User: The target is a HEPN domain-containing protein from Legionella.

Target sequence: MKNQKKGRGFHMDRRYLSPLELLGIATQHAYTADYMLQQIANGMYRGGETIAVFSPITSLMYVAFQLTFKAYCLHDHRPIKEYKNLMELVELNSHLGLSSNDIFLLKTLSRQQVFNKGVDYDLWENQQQLHVFCEEIISLYERVQSMMPLELQSDYQE

Starting binder: SFEELIEIFYKALKSDNPEEGIKELSEEFKEEYDELAEKKDEKAIIELITLFVELLHIIVSKFI

Predicted structure:
Amino acid sequence: MKNQKKGRGFHMDRRYLSPLELLGIATQHAYTADYMLQQIANGMYRGGETIAVFSPITSLMYVAFQLTFKAYCLHDHRPIKEYKNLMELVELNSHLGLSSNDIFLLKTLSRQQVFNKGVDYDLWENQQQLHVFCEEIISLYERVQSMMPLELQSDYQE
Amino acid sequence: SFEELIEIFYKALKSDNPEEGIKELSEEFKEEYDELAEKKDEKAIIELITLFVELLHIIVSKFI
């Protein structure tokens, strides 16, 4: 086949990942975010250093949602275009029936711009609100993952 | 150590299996975290977290 990938001596552009591979990577981000949040709950930090941990948690979850929604689009054989933000992927997955509160959480996560930026504490009244937000985002991710198409669930659980 | 984390990062970058590479990187991160947490070295923990998130971003940016 003359159009096969991995032509002789030719290094391919971007490696394509299957929906299952994308979900695995997303799950590792979510597991690590949850691990970090559990360490805060166990009192491992003092004072202002706790704030520095919430930004990485939200950054990991942003990526976890991105990859998960992308995997669902690819599984449904829908066209994948370049995306600028999480909410574009959320809109493409509107059939999942997320609640208005779930959509609000995802919009809040998207607006934080936490990837490569710090948490904007001018938007949060206190660390407890931010801690609750992280708990809600991680819980939402678990619900979104449970909405996985049955074919993916079977393969993923192996 | 941070050197071990960086070694696993480079291995993950060269791997044909990015999921396994990220899993290995995440496992090393947790090990380093636990060691620093036992020493209560909060400054080093924040440096480790910052490095880890940056390394993950580099790996996954081509799939986003």

Reply: Every structure and binding outcome here is predicted, and none is measured.

User: What does N17Q/H57I do to the starting binder?

Reply: Predicted affinity decreases sharply. Before the edits, the binder's loop residue Asn17 only grazes target Arg15, while His57 in helix 3 rests against target Phe115. The new design cannot be placed reliably on the target. Losing the contact between the two rings may matter, but either edit could be responsible.

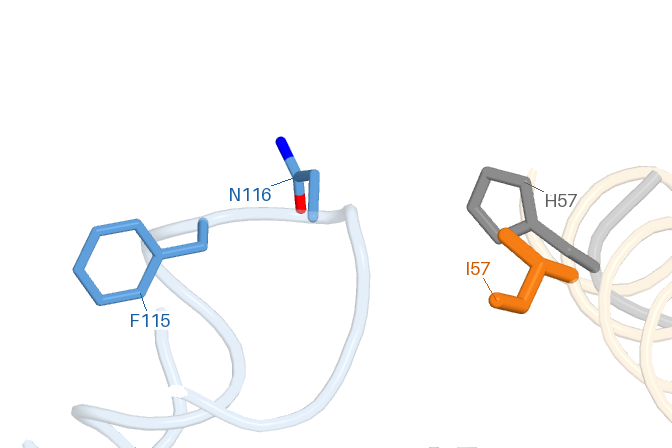
H57I beside target Phe115 and Asn116, with the old side chain gray, the new one orange and target residues blue. Each close-up shows one of several predicted models, with close polar atoms joined by dashes; the discussion ignores those that don't recur across predictions.

User: What about E19K?

Reply: It causes a large decrease in predicted affinity. Glu19, in binder helix 2, lies against target Gly24 and Ile25, and with lysine there no dependable complex emerges. A positive charge may be unwelcome here, though those two uncharged partners do not explain why.

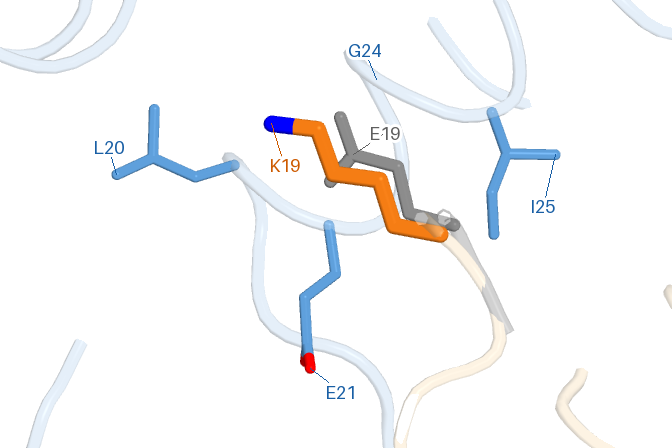
E19K with target Leu20, Glu21, Gly24 and Ile25.

User: How does L56M fare?

Reply: Predicted affinity increases, making this the working design. Leucine and methionine both meet target His29 from helix 3, but the longer, unbranched methionine may settle more comfortably against the ring. Elsewhere, binder Ile64 gains contacts with target Leu17 and Leu67. Binder Glu42 stops packing against target Arg46, and binder Phe63 loses its packing with target Leu17 and its backbone hydrogen bond to Lys70.

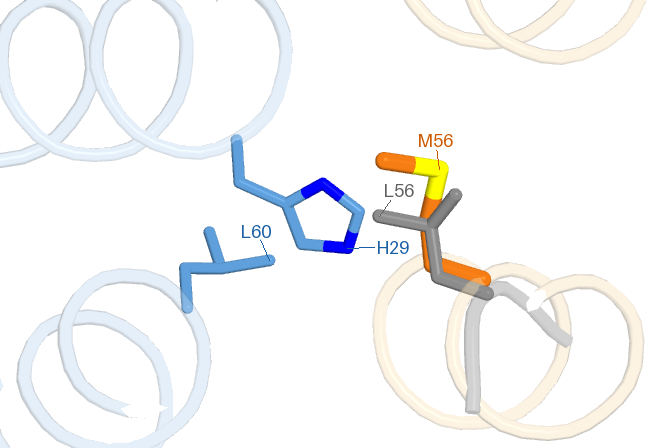
L56M near target His29 and Leu60.

User: And adding E19F/F29Y?

Reply: Predicted affinity decreases steeply. In helix 2, Phe19 reaches target Gly24, Ile25 and Gln28, where the working design's glutamate meets only Gly24. Tyr29 keeps phenylalanine's partners, target Thr32, Tyr35 and Met36, while binder Ile46 loses target Glu49 and Ala52. Extra bulk at 19 or a buried hydroxyl at 29 could be costly, but the contacts do not settle it.

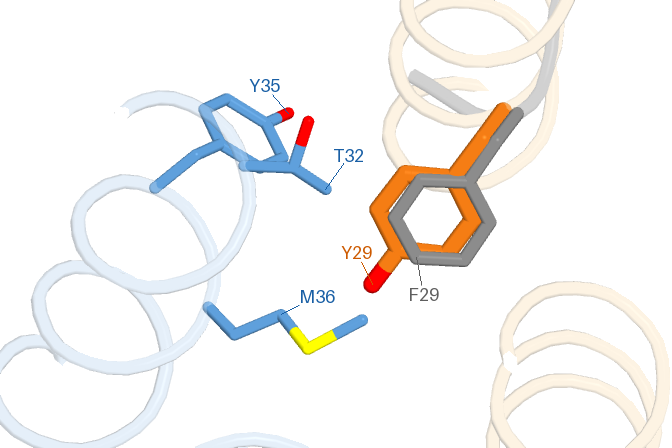
F29Y among target Thr32, Tyr35 and Met36.

User: What happens with I22E/F29E/D34N/F52Y?

Reply: There is a large decrease in predicted affinity, with no reliable binding arrangement. In the working design, Ile22 contacts target Ile25 and Gln28, Phe29 and Phe52 share target Thr32 and Met36, and Asp34 hydrogen-bonds to target Tyr35. Putting two carboxylates into this largely nonpolar binder face is a plausible cause, since charged groups are costly to pull out of water.

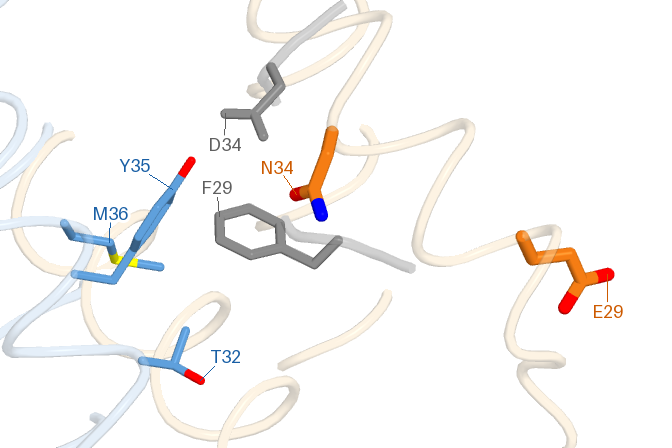
F29E/D34N laid onto the earlier design's pose, with target Thr32, Tyr35 and Met36.

User: What does E42Q/F63Y give?

Reply: An increase in predicted affinity, so both helix 3 edits join the working design. Glu42 sits near the like-charged target Glu49, whereas neutral Gln42 brushes that residue and target Met44, Tyr45 and Arg46. Phe63 only skims target Arg15 and Leu17, while Tyr63 packs against Leu17 and regains the backbone hydrogen bond to target Lys70. Relieved repulsion, better seating of the helix end or both may outweigh binder Ile64 loosening from target Leu17 and Leu67.

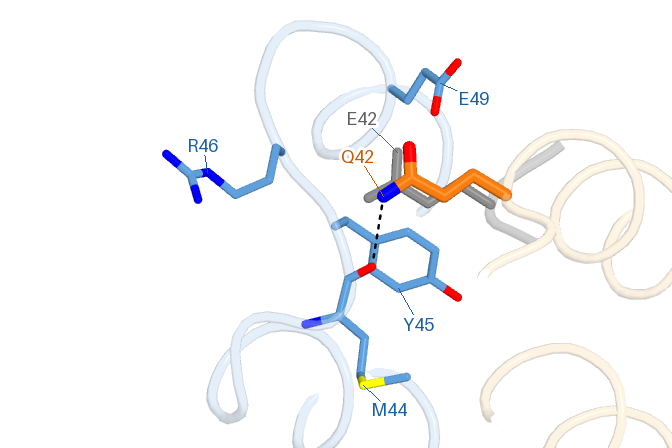
E42Q with target Met44, Tyr45, Arg46 and Glu49.

User: How about I22E/Q42E?

Reply: Predicted affinity decreases greatly. Glu22 keeps isoleucine's contact with target Ile25 but loses Gln28, and Glu42 retains only a light touch on target Arg46. Binder Ile49 also loses target Val53. A charge against nonpolar Ile25 seems unfavorable, although the restored charge at 42 could contribute.

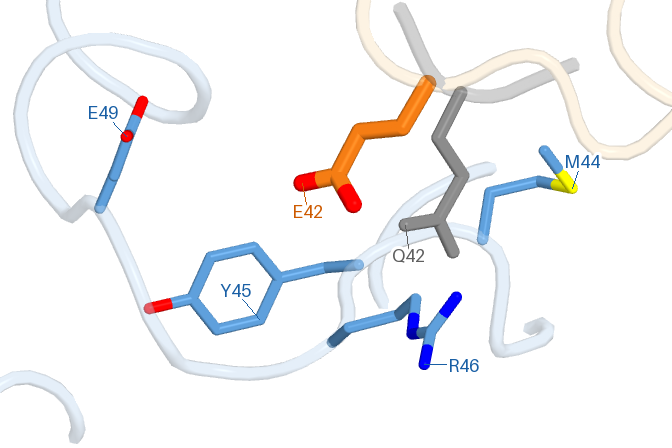
Q42E beside target Met44, Tyr45, Arg46 and Glu49.

User: And K14E/Y33F?

Reply: Predicted affinity is essentially unchanged, so the working design stays. Position 14 in helix 1 has no lasting target contact with either side chain. In helix 2, Phe33 keeps target Tyr35 and Gln39 but gives up tyrosine's packing and hydrogen bond with target Tyr45, suggesting that the hydroxyl is dispensable.

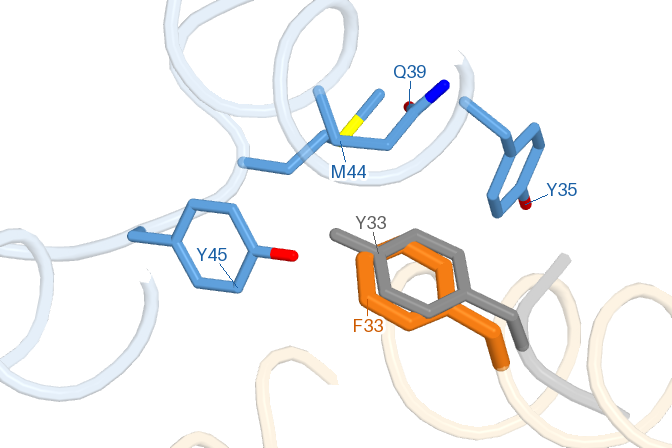
Y33F with target Tyr35, Gln39, Met44 and Tyr45.

User: What comes of I22F/A37I/I45L/Y63I?

Reply: A steep decrease in predicted affinity. Phe22 trades target Gln28 for His29, Ile37 reaches target Met44 and Tyr45 where alanine only grazes Met44, and Leu45 keeps target Tyr45. Ile63 holds target Leu17 but loses the backbone bond to Lys70. Despite gains elsewhere, binder Pro18, Phe29 and Phe52 lose target Ile25, Tyr35 and Met36, respectively. Added bulk may be displacing the central packing, but no edit can be singled out.

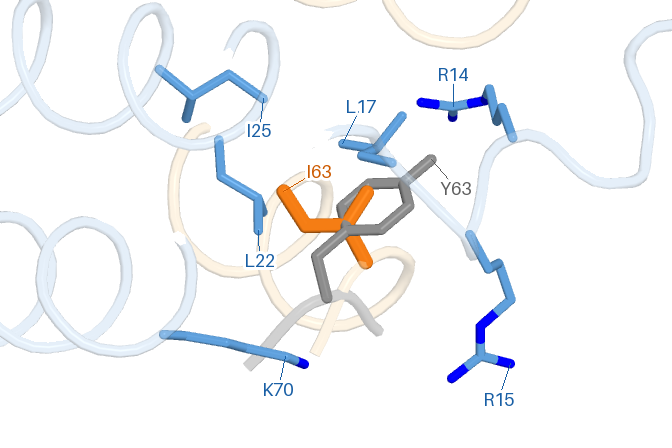
Y63I near target Arg15, Leu17, Ile25 and Lys70.

User: What is the effect of E19Q/K23R?

Reply: Predicted affinity holds about level, and neither edit is kept. Gln19 meets target Gly24 and Ile25 just as glutamate does, while Arg23 touches target Gln28 more lightly than lysine. Position 19 apparently needs no negative charge.

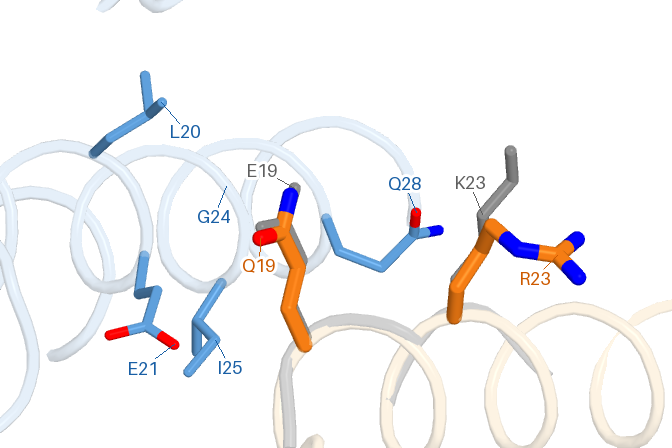
E19Q/K23R with target Glu21, Gly24, Ile25 and Gln28.

User: And I64Q?

Reply: It leaves predicted affinity much the same and is not adopted. The binder's terminal isoleucine skims target Val63, Gln66, Leu67 and Lys70. Glutamine hydrogen-bonds to Lys70 and adds a backbone bond to target Arg14, but binder Tyr63 loses its own bond to Lys70, so the changes may cancel.

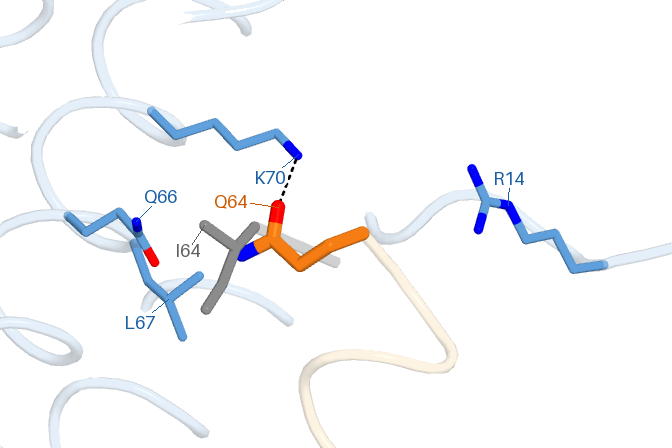
I64Q with the old binder laid onto the new pose, beside target Arg14, Gln66, Leu67 and Lys70.

User: How does I22V/S26V/Y33F/K62L compare?

Reply: Predicted affinity hardly moves, and the working design stands. Val22 retains target Ile25 and Gln28, and Phe33 keeps its packing without the hydrogen bond to target Tyr45. Ser26 grazes target Gln28 and Thr32, whereas Val26 meets target Tyr31, as binder Lys30 now does. Leu62 brushes target Arg14, where lysine has no steady partner. These nonpolar replacements seem tolerated together.

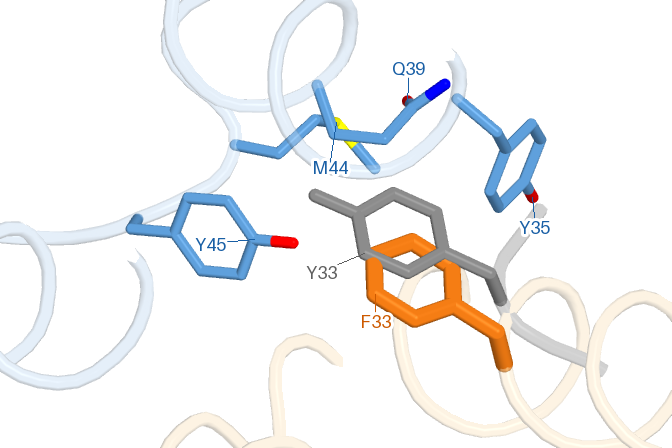
Y33F among target Tyr35, Gln39, Met44 and Tyr45.

User: What about S26P/K62L?

Reply: Predicted affinity decreases drastically, and the binder has no trustworthy placement. Ser26 touches target Gln28 and Thr32 only lightly, but it lies within helix 2, where proline cannot donate the backbone hydrogen bond a helix needs. Since K62L is tolerated in the previous design, helix disruption is the likelier cause.

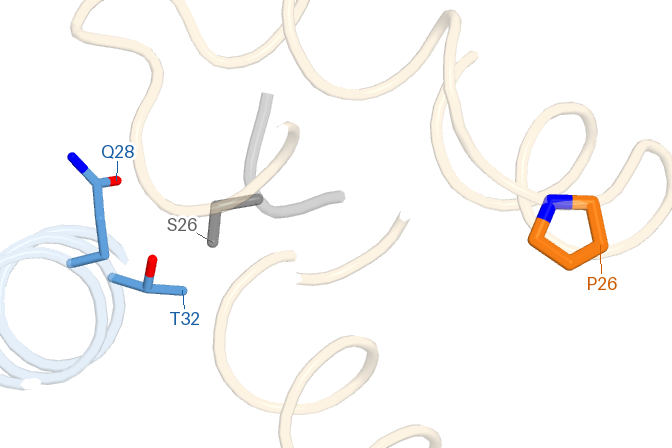
S26P laid onto the earlier design's pose, with target Gln28 and Thr32.

User: What does T50N do?

Reply: There is no appreciable change in predicted affinity, so threonine stays. Thr50 in helix 3 has no consistent target contact, and asparagine just reaches target Pro56, probably too lightly to matter.

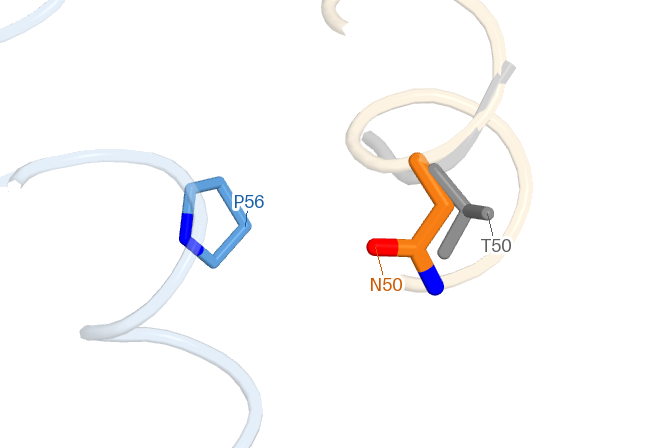
T50N near target Pro56.

User: And P18F/V53H?

Reply: This pair strongly decreases predicted affinity. Phe18 keeps proline's contacts with target Leu17 and Ile25. In helix 3, Val53 sits against target Pro56 and Leu60, while histidine exchanges Leu60 for packing and a hydrogen bond with target Ser59. That bond may poorly repay the lost nonpolar fit, though replacing proline early in helix 2 could also hurt.

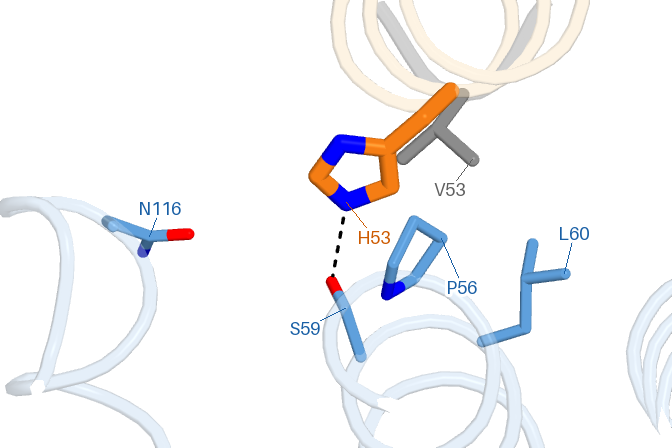
V53H with target Pro56, Ser59, Leu60 and Asn116.

User: How does E19V/I22V turn out?

Reply: Predicted affinity stays about the same, and the pair is set aside. Val19 adds target Glu21 to Gly24 and Ile25, and Val22 preserves isoleucine's partners. Binder Pro18 loses target Ile25 and binder Phe52 loses target Met36, perhaps offsetting the gain.

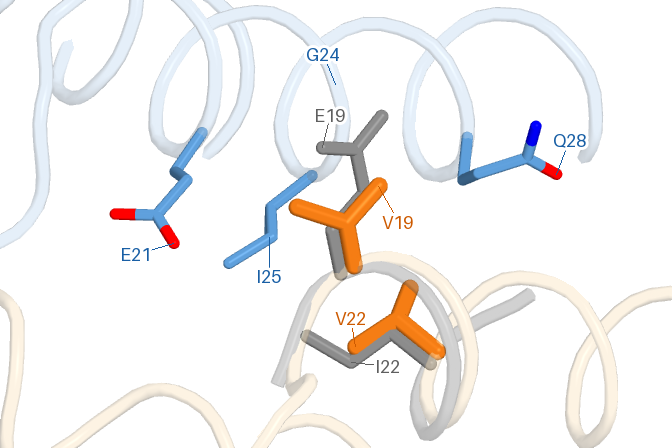
E19V/I22V beside target Glu21, Gly24, Ile25 and Gln28.

User: What happens with I22V/Y33F/I49M/I64Q?

Reply: Predicted affinity increases, and all four enter the working design. Val22 keeps target Ile25 and Gln28, and Phe33 keeps target Tyr35 and Gln39 while releasing Tyr45. In helix 3, Met49 holds target Met36 and Pro56 but drops isoleucine's contact with target Val53. Gln64 merely brushes target Lys70 and Tyr83. Binder Tyr63 loses its bond to Lys70, while binder Gln42 now packs against target Arg46 and Gly47 and hydrogen-bonds to the Gly47 backbone.

The other three edits appear earlier in designs with level outcomes, so flexible Met49 may be what lets the helix settle against this target loop. No design isolates it, however.

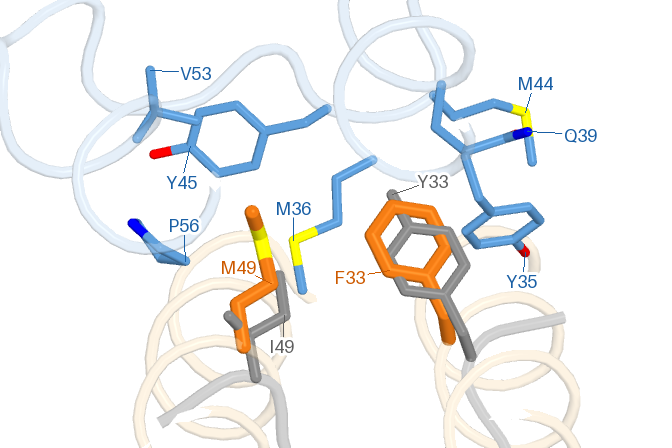
Y33F/I49M with target Tyr35, Met36, Gln39, Tyr45, Val53 and Pro56.

User: What about E19V/S26V/Q42E/K62L?

Reply: Predicted affinity remains similar, so none is kept. Val19 adds target Glu21, Val26 swaps serine's hydrogen bond with target Thr32 for packing against Tyr31, and Leu62 gains a backbone bond to target Arg15. Binder Pro18, Ile45 and Phe52 lose some packing. Glu42 preserves glutamine's bonds to the backbone of target Arg46 and Gly47, which may explain why its charge is tolerated here.

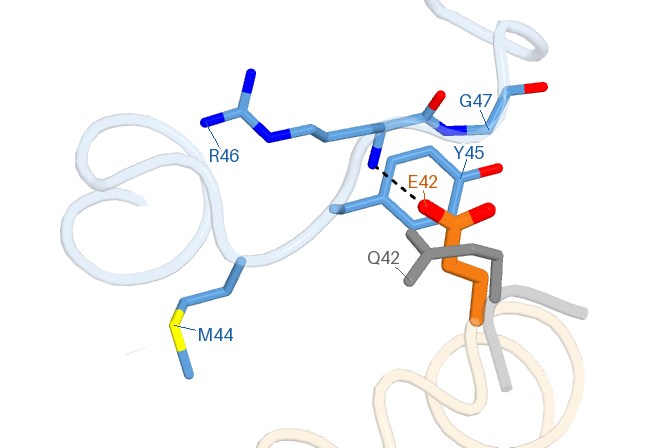
Q42E near target Met44, Tyr45, Arg46 and Gly47.

User: And I45V/Q64W?

Reply: Predicted affinity shows little change, leaving the working design as it is. Val45 meets target Tyr45 as isoleucine does. Unlike the loosely held glutamine, Trp64 spreads over target Gln66, Lys70, Tyr83 and Leu89 and makes a backbone bond to Arg14. Losses elsewhere may balance this, including binder Phe29's contact with target Tyr35 and the hydrogen bonds to target Thr32 and Arg46.

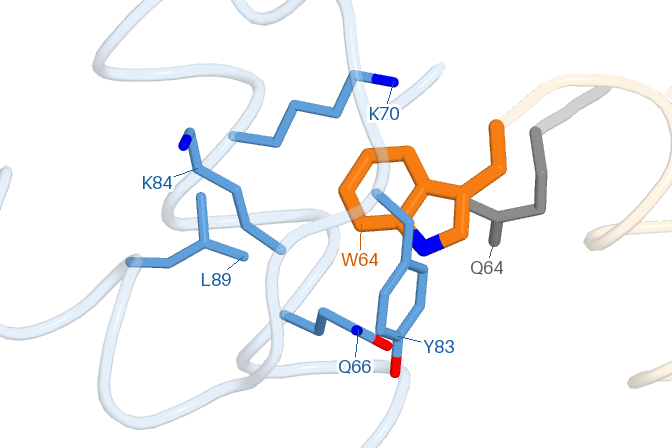
Q64W with target Gln66, Lys70, Tyr83 and Leu89.

User: Which design is best overall?

Reply: The one carrying I22V/Y33F/E42Q/I49M/L56M/F63Y/I64Q, with a large increase in predicted affinity over the start and a confidently modelled interface.

Its sequence: SFEELIEIFYKALKSDNPEEGVKELSEEFKEEFDELAEKKDQKAIIELMTLFVELMHIIVSKYQ

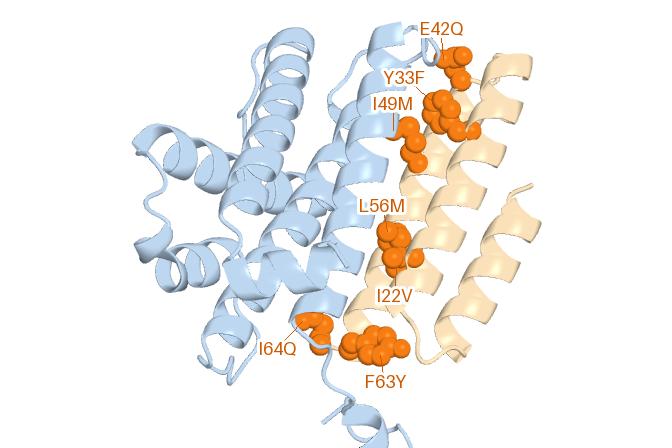
The final complex, with the target pale blue, the binder pale orange and side chains that differ from the start as orange spheres.

User: What does this target want from a binder?

Reply: The predictions favor a mostly nonpolar face across binder helices 2 and 3. On helix 2, that means Pro18 and a compact isoleucine or valine at 22 against target Ile25, Phe29 against target Thr32, Tyr35 and Met36, and an aromatic ring at 33 beside target Tyr35 and Gln39. On helix 3, it means Met49 and Phe52 against target Met36, a small nonpolar residue at 53 against target Pro56 and Leu60, and methionine at 56 against target His29. Only L56M shows a benefit in isolation.

Around that core, the favored design has Asp34 bonding to target Tyr35, Gln42 bonding to the backbone of target Arg46 and Gly47, and Tyr63 covering target Leu17. Binder positions 50, 62 and 64 appear more permissive, and extra contacts there need not raise predicted affinity.

The predictions argue against lysine at binder position 19 and, from combined edits only, against glutamate at 22 or 29, bulky rings at 22 or 53, and proline in the middle of helix 2.